# Fitting a minibinder to a LysR-type protein from Paracoccus

The target, an HTH lysR-type domain-containing protein from an unclassified Paracoccus: MPVIGIDLRDLEILRVVAAAGSFRKAGQKLGIGQSAVSRRVHKVEEFLGISVFERQTTGASLTYVGRRFVATTRSASKKIEVAVRDARTCAVGDGGNPALRLRRSRRQPIPVRSAQ

The starting binder, 66 residues long: MSSRERYVRNLQRYYDKALDYLRREDRRAARGEATRESRAVYRNNAILAFILGELLESERRAAARA

Here is the predicted structure of the unmutated complex.
Amino acid sequence: MPVIGIDLRDLEILRVVAAAGSFRKAGQKLGIGQSAVSRRVHKVEEFLGISVFERQTTGASLTYVGRRFVATTRSASKKIEVAVRDARTCAVGDGGNPALRLRRSRRQPIPVRSAQ
Amino acid sequence: MSSRERYVRNLQRYYDKALDYLRREDRRAARGEATRESRAVYRNNAILAFILGELLESERRAAARA
């Protein structure tokens, strides 16, 4: 069974909210209602066991841990982009799988061969 | 337990689950049992495992500075 309760799309939604500074603006950018954005953010916070955003009534201010979360997931997305680009230029061997390219970064959480 | 400690524990738990899944699927692929659908699920979980690993490292570094 794959990992349950954390969806890559929900992580992206959190980053969009942080960048927009507002749940409403994030909803506009994502093409979904503000309440749907809020529900997805709450779901992720419940699974993580932290608040990513402060409980203020306006805007979307990040908590201290939320800043690291957003910064780290943004950096990870860049590393994934690089791995995908490198995989397309190295279609044979260990370069054809984005997960394998990520393994060649500074950290190697993925014990995977190419699946191109 | 602090909220940060709970967060790190949850990250570790999800990371371990993702790695266990990937290991099982690696064994299935080695037996020729992978499908197009299972490869797509595998790819998503591999990306998630990478992100979880980066988050764990980020928290480890923050703790070392404190």

The site combined a largely hydrophobic helical surface, including the target's Leu8, Phe47, Leu48, Phe69 and Ile80, with its N-terminal loop and the charged Arg68 and Lys79. The binder met it with two helices. All structures and binding effects here were computed, and none was tested experimentally. Each candidate was built on the running best, and swaps always refer to binder residues.

## The aromatic contacts and the N-terminal loop

The first candidate was Y14K + F50H + E54Q. Tyr14 had touched the target's Phe47 and hydrogen-bonded to its backbone, Phe50 had covered Ala76, Lys79, Ile80 and Leu102, and Glu54 had paired with Lys79. Seemingly, predicted affinity was far lower. The binder shifted, His50 reached only the target's Ala76, and both the hydrogen bond and the salt bridge disappeared. Any of these losses could have mattered.

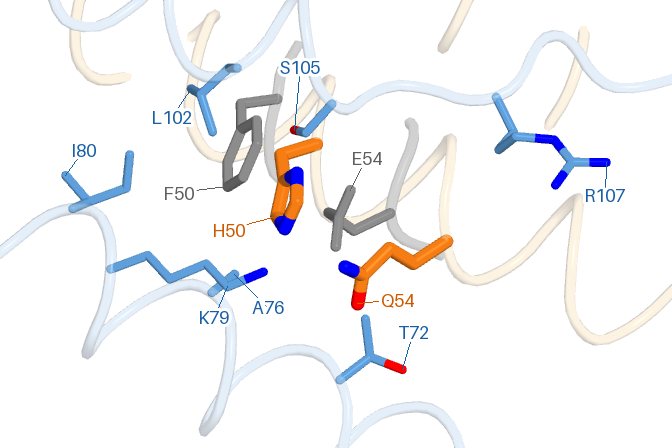
F50H + E54Q near the target's Ala76, Lys79 and Ile80, with old side chains gray, new ones orange and target residues blue. In every panel, a dashed line is a polar contact in that particular model; the description keeps to bonds found in a majority of the models.

Y7W + Y14A + Y21I replaced Tyr7, which had nestled among the target's Leu48, Ile50, Val65 and Phe69, along with Tyr14 and the noncontacting Tyr21. With these swaps, the target was predicted to find a far looser partner. No reliable pose emerged, so crowding by tryptophan was only a guess.

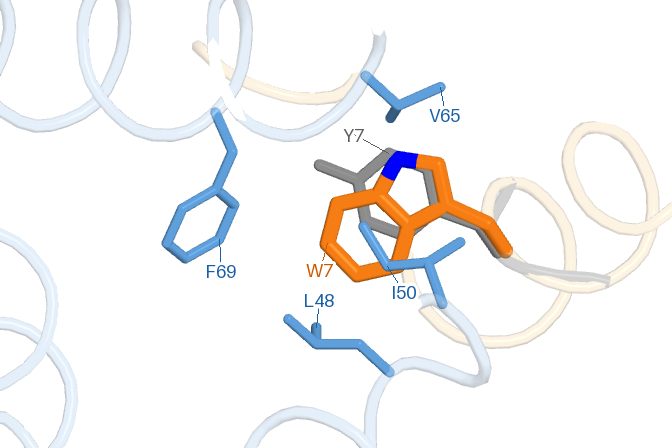
Y7W laid onto the earlier pose, beside the target's Leu48, Ile50, Val65 and Phe69.

In V41R + N45T + I47A, Val41 had lacked a steady contact, Asn45 had bonded to the backbone of the target's Val3, and Ile47 had touched Leu8 and Ile80. The variant performed better in the model and became the running best. Arg41 and Thr45 both lay against the target's Val3, Ala47 kept Leu8, and the binder's Ile51 gained Thr73. A smaller residue at 47 may have let the helix settle, though no swap was tested alone.

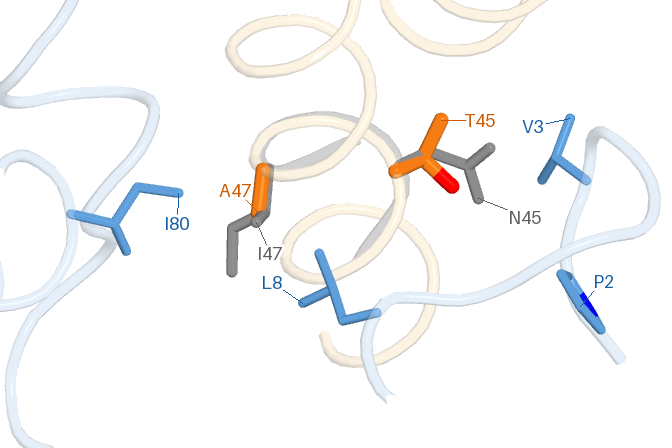
I47A + N45T with the target's Val3, Leu8 and Ile80.

S3D + Y7F + S58D changed Tyr7, Ser3, which had grazed the target's Gly49 and Ile50, and Ser58, which had hydrogen-bonded to Thr72. The result was a predicted affinity loss. Phe7 traded the target's Val65 for Phe69, while Asp58 left Thr72 for a salt bridge with Arg68. The new charge pair apparently did not cover the losses.

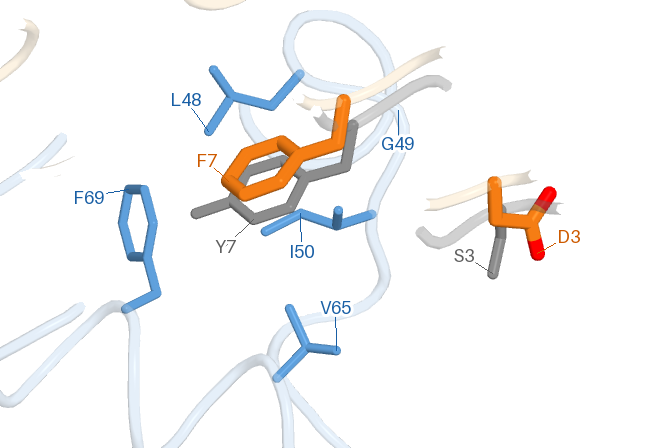
Y7F + S3D near the target's Leu48, Gly49, Ile50 and Phe69.

## The hydrophobic middle of the site

Y7I + Y14M + L48V altered both tyrosines and the binder's Leu48, which had rested on the target's Ile4, Asp7 and Leu8. The set was predicted to be strongly unfavorable. The pose moved, and although Val48 kept those partners and Met14 still touched Phe47, Ile7 reached only Ile50. Isoleucine probably could not span the patch that the ring had covered.

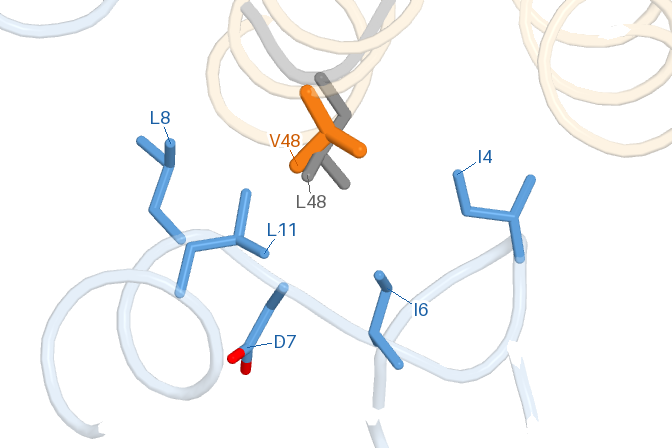
L48V beside the target's Ile4, Asp7 and Leu8.

D26E + F50R + I51V replaced Asp26, which had touched the target's Arg113, Phe50, and Ile51, which had met Leu11, Thr73 and Ile80. The computed outcome was negative for binding. In a shifted pose, Glu26 had no steady partner, Arg50 kept only the target's Ile80, and Val51 moved to Leu8, Thr73 and Ala76. A charge and a shorter branch likely suited this greasy surface poorly.

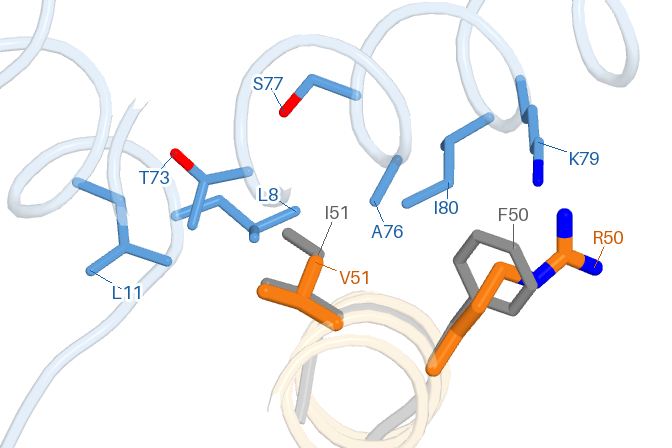
I51V + F50R among the target's Leu11, Thr73, Ala76 and Ile80.

A46E + L48S + S58Y changed Ala46, which had brushed the target's Ala99, plus Leu48 on the N-terminal segment and Ser58 on Thr72. Expected affinity came out far below the running best. The binder shifted, with Glu46 bonding to the target's Asn97, Ser48 to the backbone of Ile4 and Ile6, and Tyr58 leaning on Arg68. The new hydrogen bonds seemed poor compensation for losing contact with Leu8 at one end and Thr72 at the other.

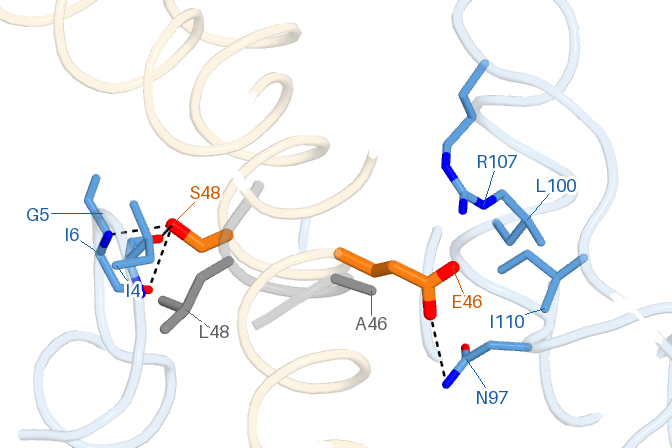
L48S + A46E with the target's Ile4, Ile6, Asn97 and Leu100.

Y7R + Y15I + F50V replaced the well-packed rings at 7 and 50, and Tyr15, which had no steady contact. Built into the binder, these swaps made a much looser predicted partner. Arg7 merely skimmed the target's Ile50, Val50 retained only Ile80, and Ile15 stayed uninvolved. Stripping two hydrophobic patches at once was the likely cost.

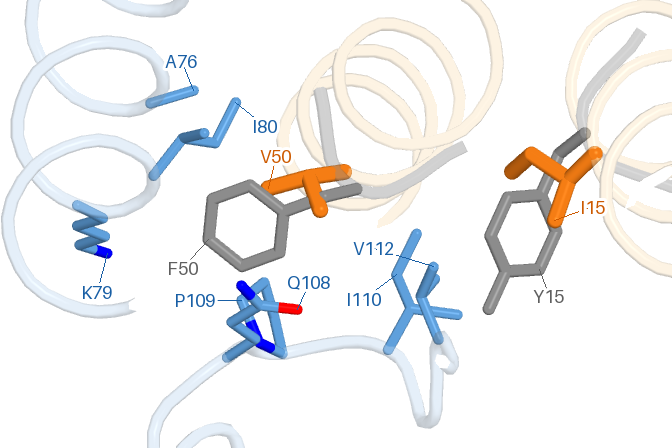
F50V + Y15I, with the target's Ala76, Lys79 and Ile80.

## Around the target's Phe47 and Arg68

S2T + Q12R + Y14F changed two noncontacting residues and Tyr14, the partner of the target's Phe47. The variant performed on par with the running best in the model. Thr2 and Arg12 found no partners, while Phe14 touched the target's Ile4 and Phe47 without the hydrogen bond, suggesting that the hydroxyl was dispensable.

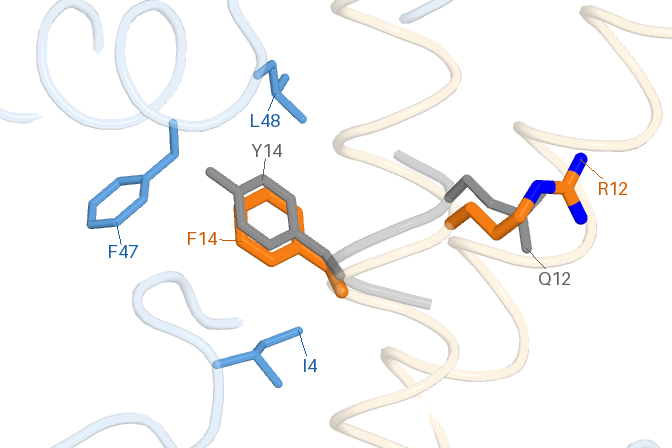
Y14F + Q12R, with the target's Ile4, Phe47 and Leu48.

Y7F + Y14F + A62R removed both tyrosine hydroxyls and replaced Ala62, which had sat against the target's Arg68. Predicted affinity fell. Both rings remained well packed, but Arg62 put a positive charge beside Arg68, and the binder's Ser58 lost Thr72. Since Y14F had been tolerated, suspicion fell on that repulsion or on Y7F, now present in two weaker candidates.

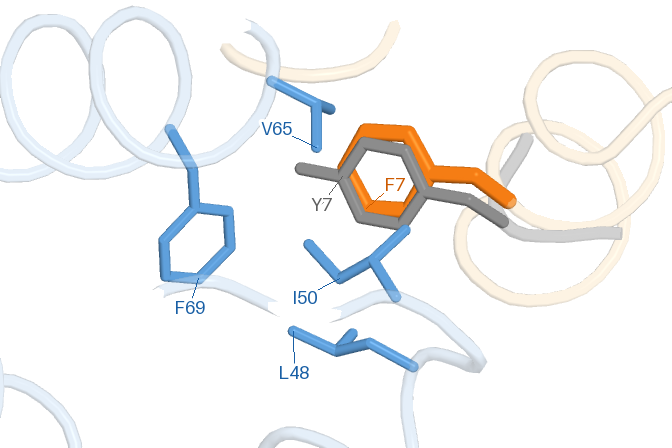
Y7F among the target's Leu48, Ile50, Val65 and Phe69.

Y14G + S58R + A62I replaced the residues touching the target's Phe47, Thr72 and Arg68, respectively. The combination was predicted to be favorable and became the running best. Arg58 hydrogen-bonded to the target's Thr72 and, despite its charge, lay along Arg68, as did Ile62. Gly14 made almost no contact, yet the binder's Arg6 and Asn10 gained backbone bonds to Gly49 and Phe47, and Tyr7 regained Phe69. Helix 1 may have seated better, but the credit could not be divided. Evidently position 14 did not require a ring.

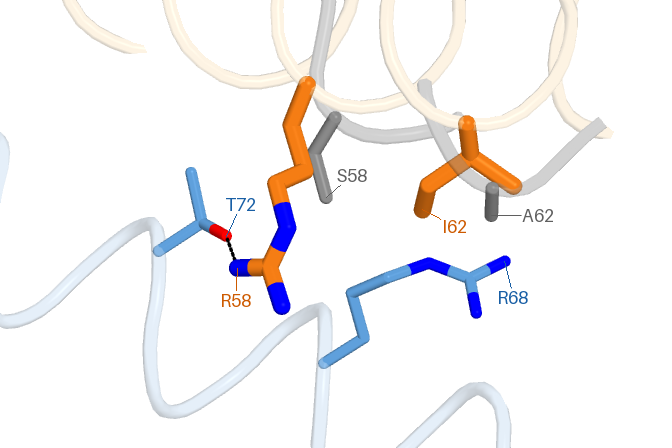
S58R + A62I beside the target's Arg68 and Thr72.

R4M + L48V + I62L changed Arg4, close to the target's like-charged Arg68, Leu48 on the N-terminal segment, and Ile62 on Arg68. The computed outcome was essentially flat. Met4 touched the target's Val65, while Val48 and Leu62 kept their predecessors' partners. This tolerance suggested that L48V had not driven the earlier loss with Y7I + Y14M.

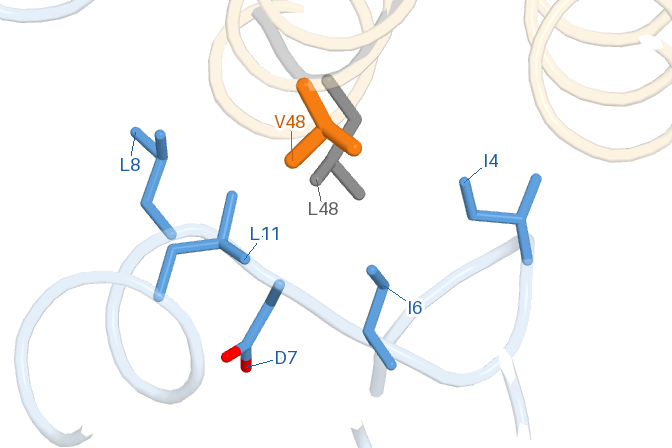
L48V against the target's Ile4, Asp7 and Leu8.

## Along the target's helix from Arg68 to Lys79

In L22F + L55Q + E57M, only Leu55 had held steady contacts, with the target's Phe69, Thr72 and Thr73. Affinity appeared lower in the prediction. Phe22 and Met57 stayed uninvolved, and Gln55 bonded to the target's Thr72 but lost Thr73, while the binder's Tyr7 and Ile51 lost Phe69 and Ile80. A polar amide probably unsettled the surrounding packing.

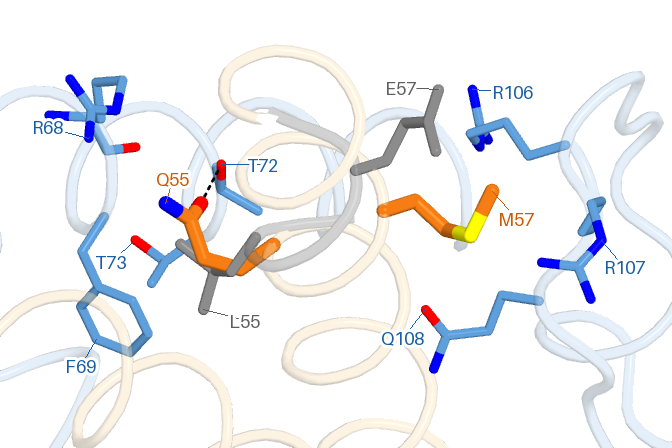
L55Q + E57M near the target's Phe69, Thr72 and Thr73.

Y21W + E57L + E59Y replaced Tyr21, now on the target's Val3, the unpaired Glu57, and Glu59, salt-bridged to Arg68. The target was expected to find this a looser partner. Trp21 kept Val3, but neither Leu57 nor Tyr59 engaged, and the binder's Arg58 and Ile62 lost their contacts. Glu59 may have held Arg68 in place and offset the neighboring positive charge.

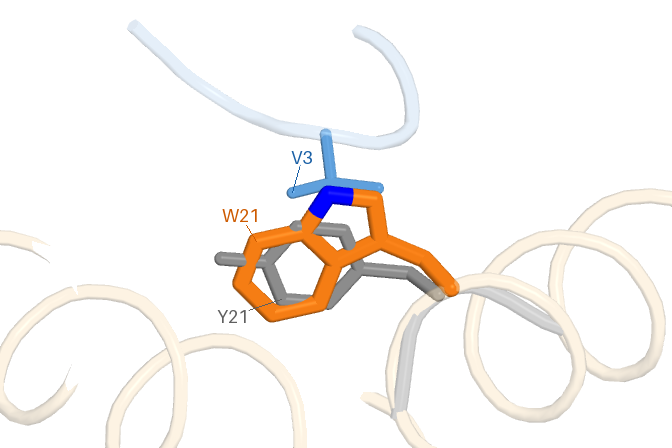
Y21W beside the target's Val3, with the old binder laid onto the new pose.

Y7L + F50R + E54D replaced the rings on the target's Leu48 and Ile80 patches and shortened Glu54, the partner of Lys79. Modeled performance was far worse than the running best. There was no trustworthy pose to interpret, although the result matched earlier losses involving positions 7 and 50.

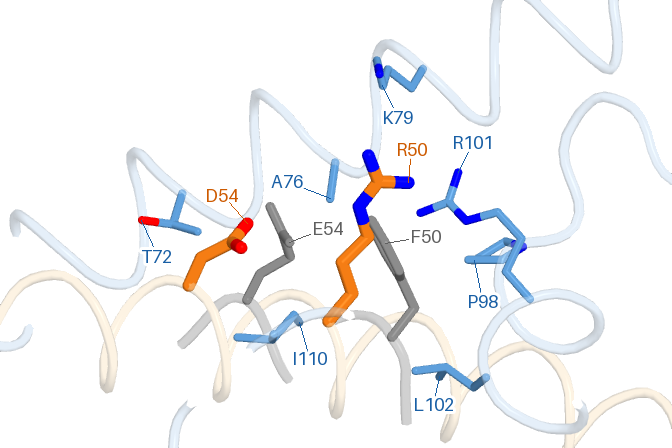
F50R + E54D near the target's Ala76, Lys79 and Leu102.

Y7N + E54Q + R60Y again changed Tyr7 in its hydrophobic patch and Glu54 beside the target's Lys79, plus the noncontacting Arg60. It brought a large predicted affinity loss. No dependable pose was found, but losing both a packed ring and a charge pair was a plausible cause.

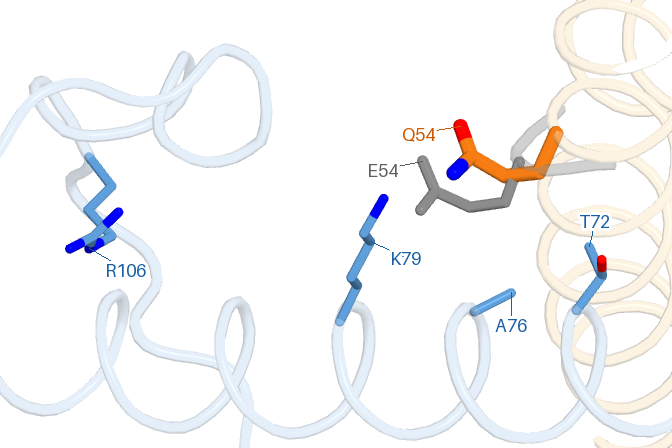
E54Q near the target's Thr72, Ala76 and Lys79.

## The interface as a whole

The best design carried V41R + N45T + I47A and Y14G + S58R + A62I, and was predicted to bind better than the start, with a confidently modeled interface: MSSRERYVRNLQRGYDKALDYLRREDRRAARGEATRESRARYRNTAALAFILGELLERERRIAARA

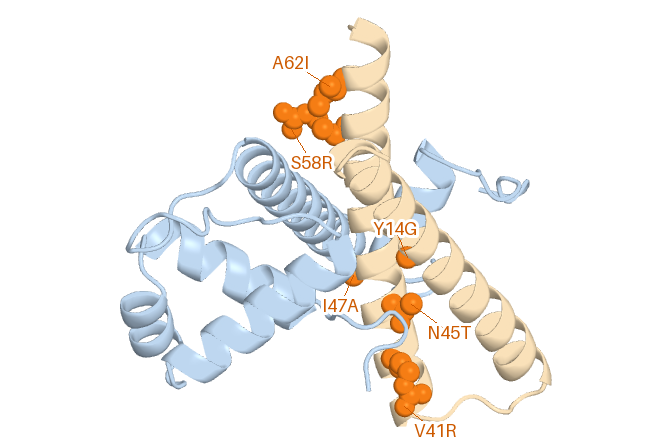
The final complex, with the target pale blue, the binder pale orange and side chains that differ from the start as orange spheres.

The predictions favored keeping binder Tyr7 against the target's Leu48, Ile50, Val65 and Phe69, and binder Phe50 over Ala76, Lys79, Ile80 and Leu102. Every candidate that changed either fared worse, though always with other swaps present. Between them, the models favored aliphatic side chains at binder positions 48, 51 and 55, while position 14 could be as small as glycine. At the edges, they favored Glu54 and Glu59 opposite the target's Lys79 and Arg68, Arg58 reaching Thr72, isoleucine or leucine at 62, and the Arg41, Thr45 and Ala47 combination by Val3 and Leu8. They argued against polar replacements in the hydrophobic middle, removing either salt bridge and, less certainly, a positive charge at binder position 62.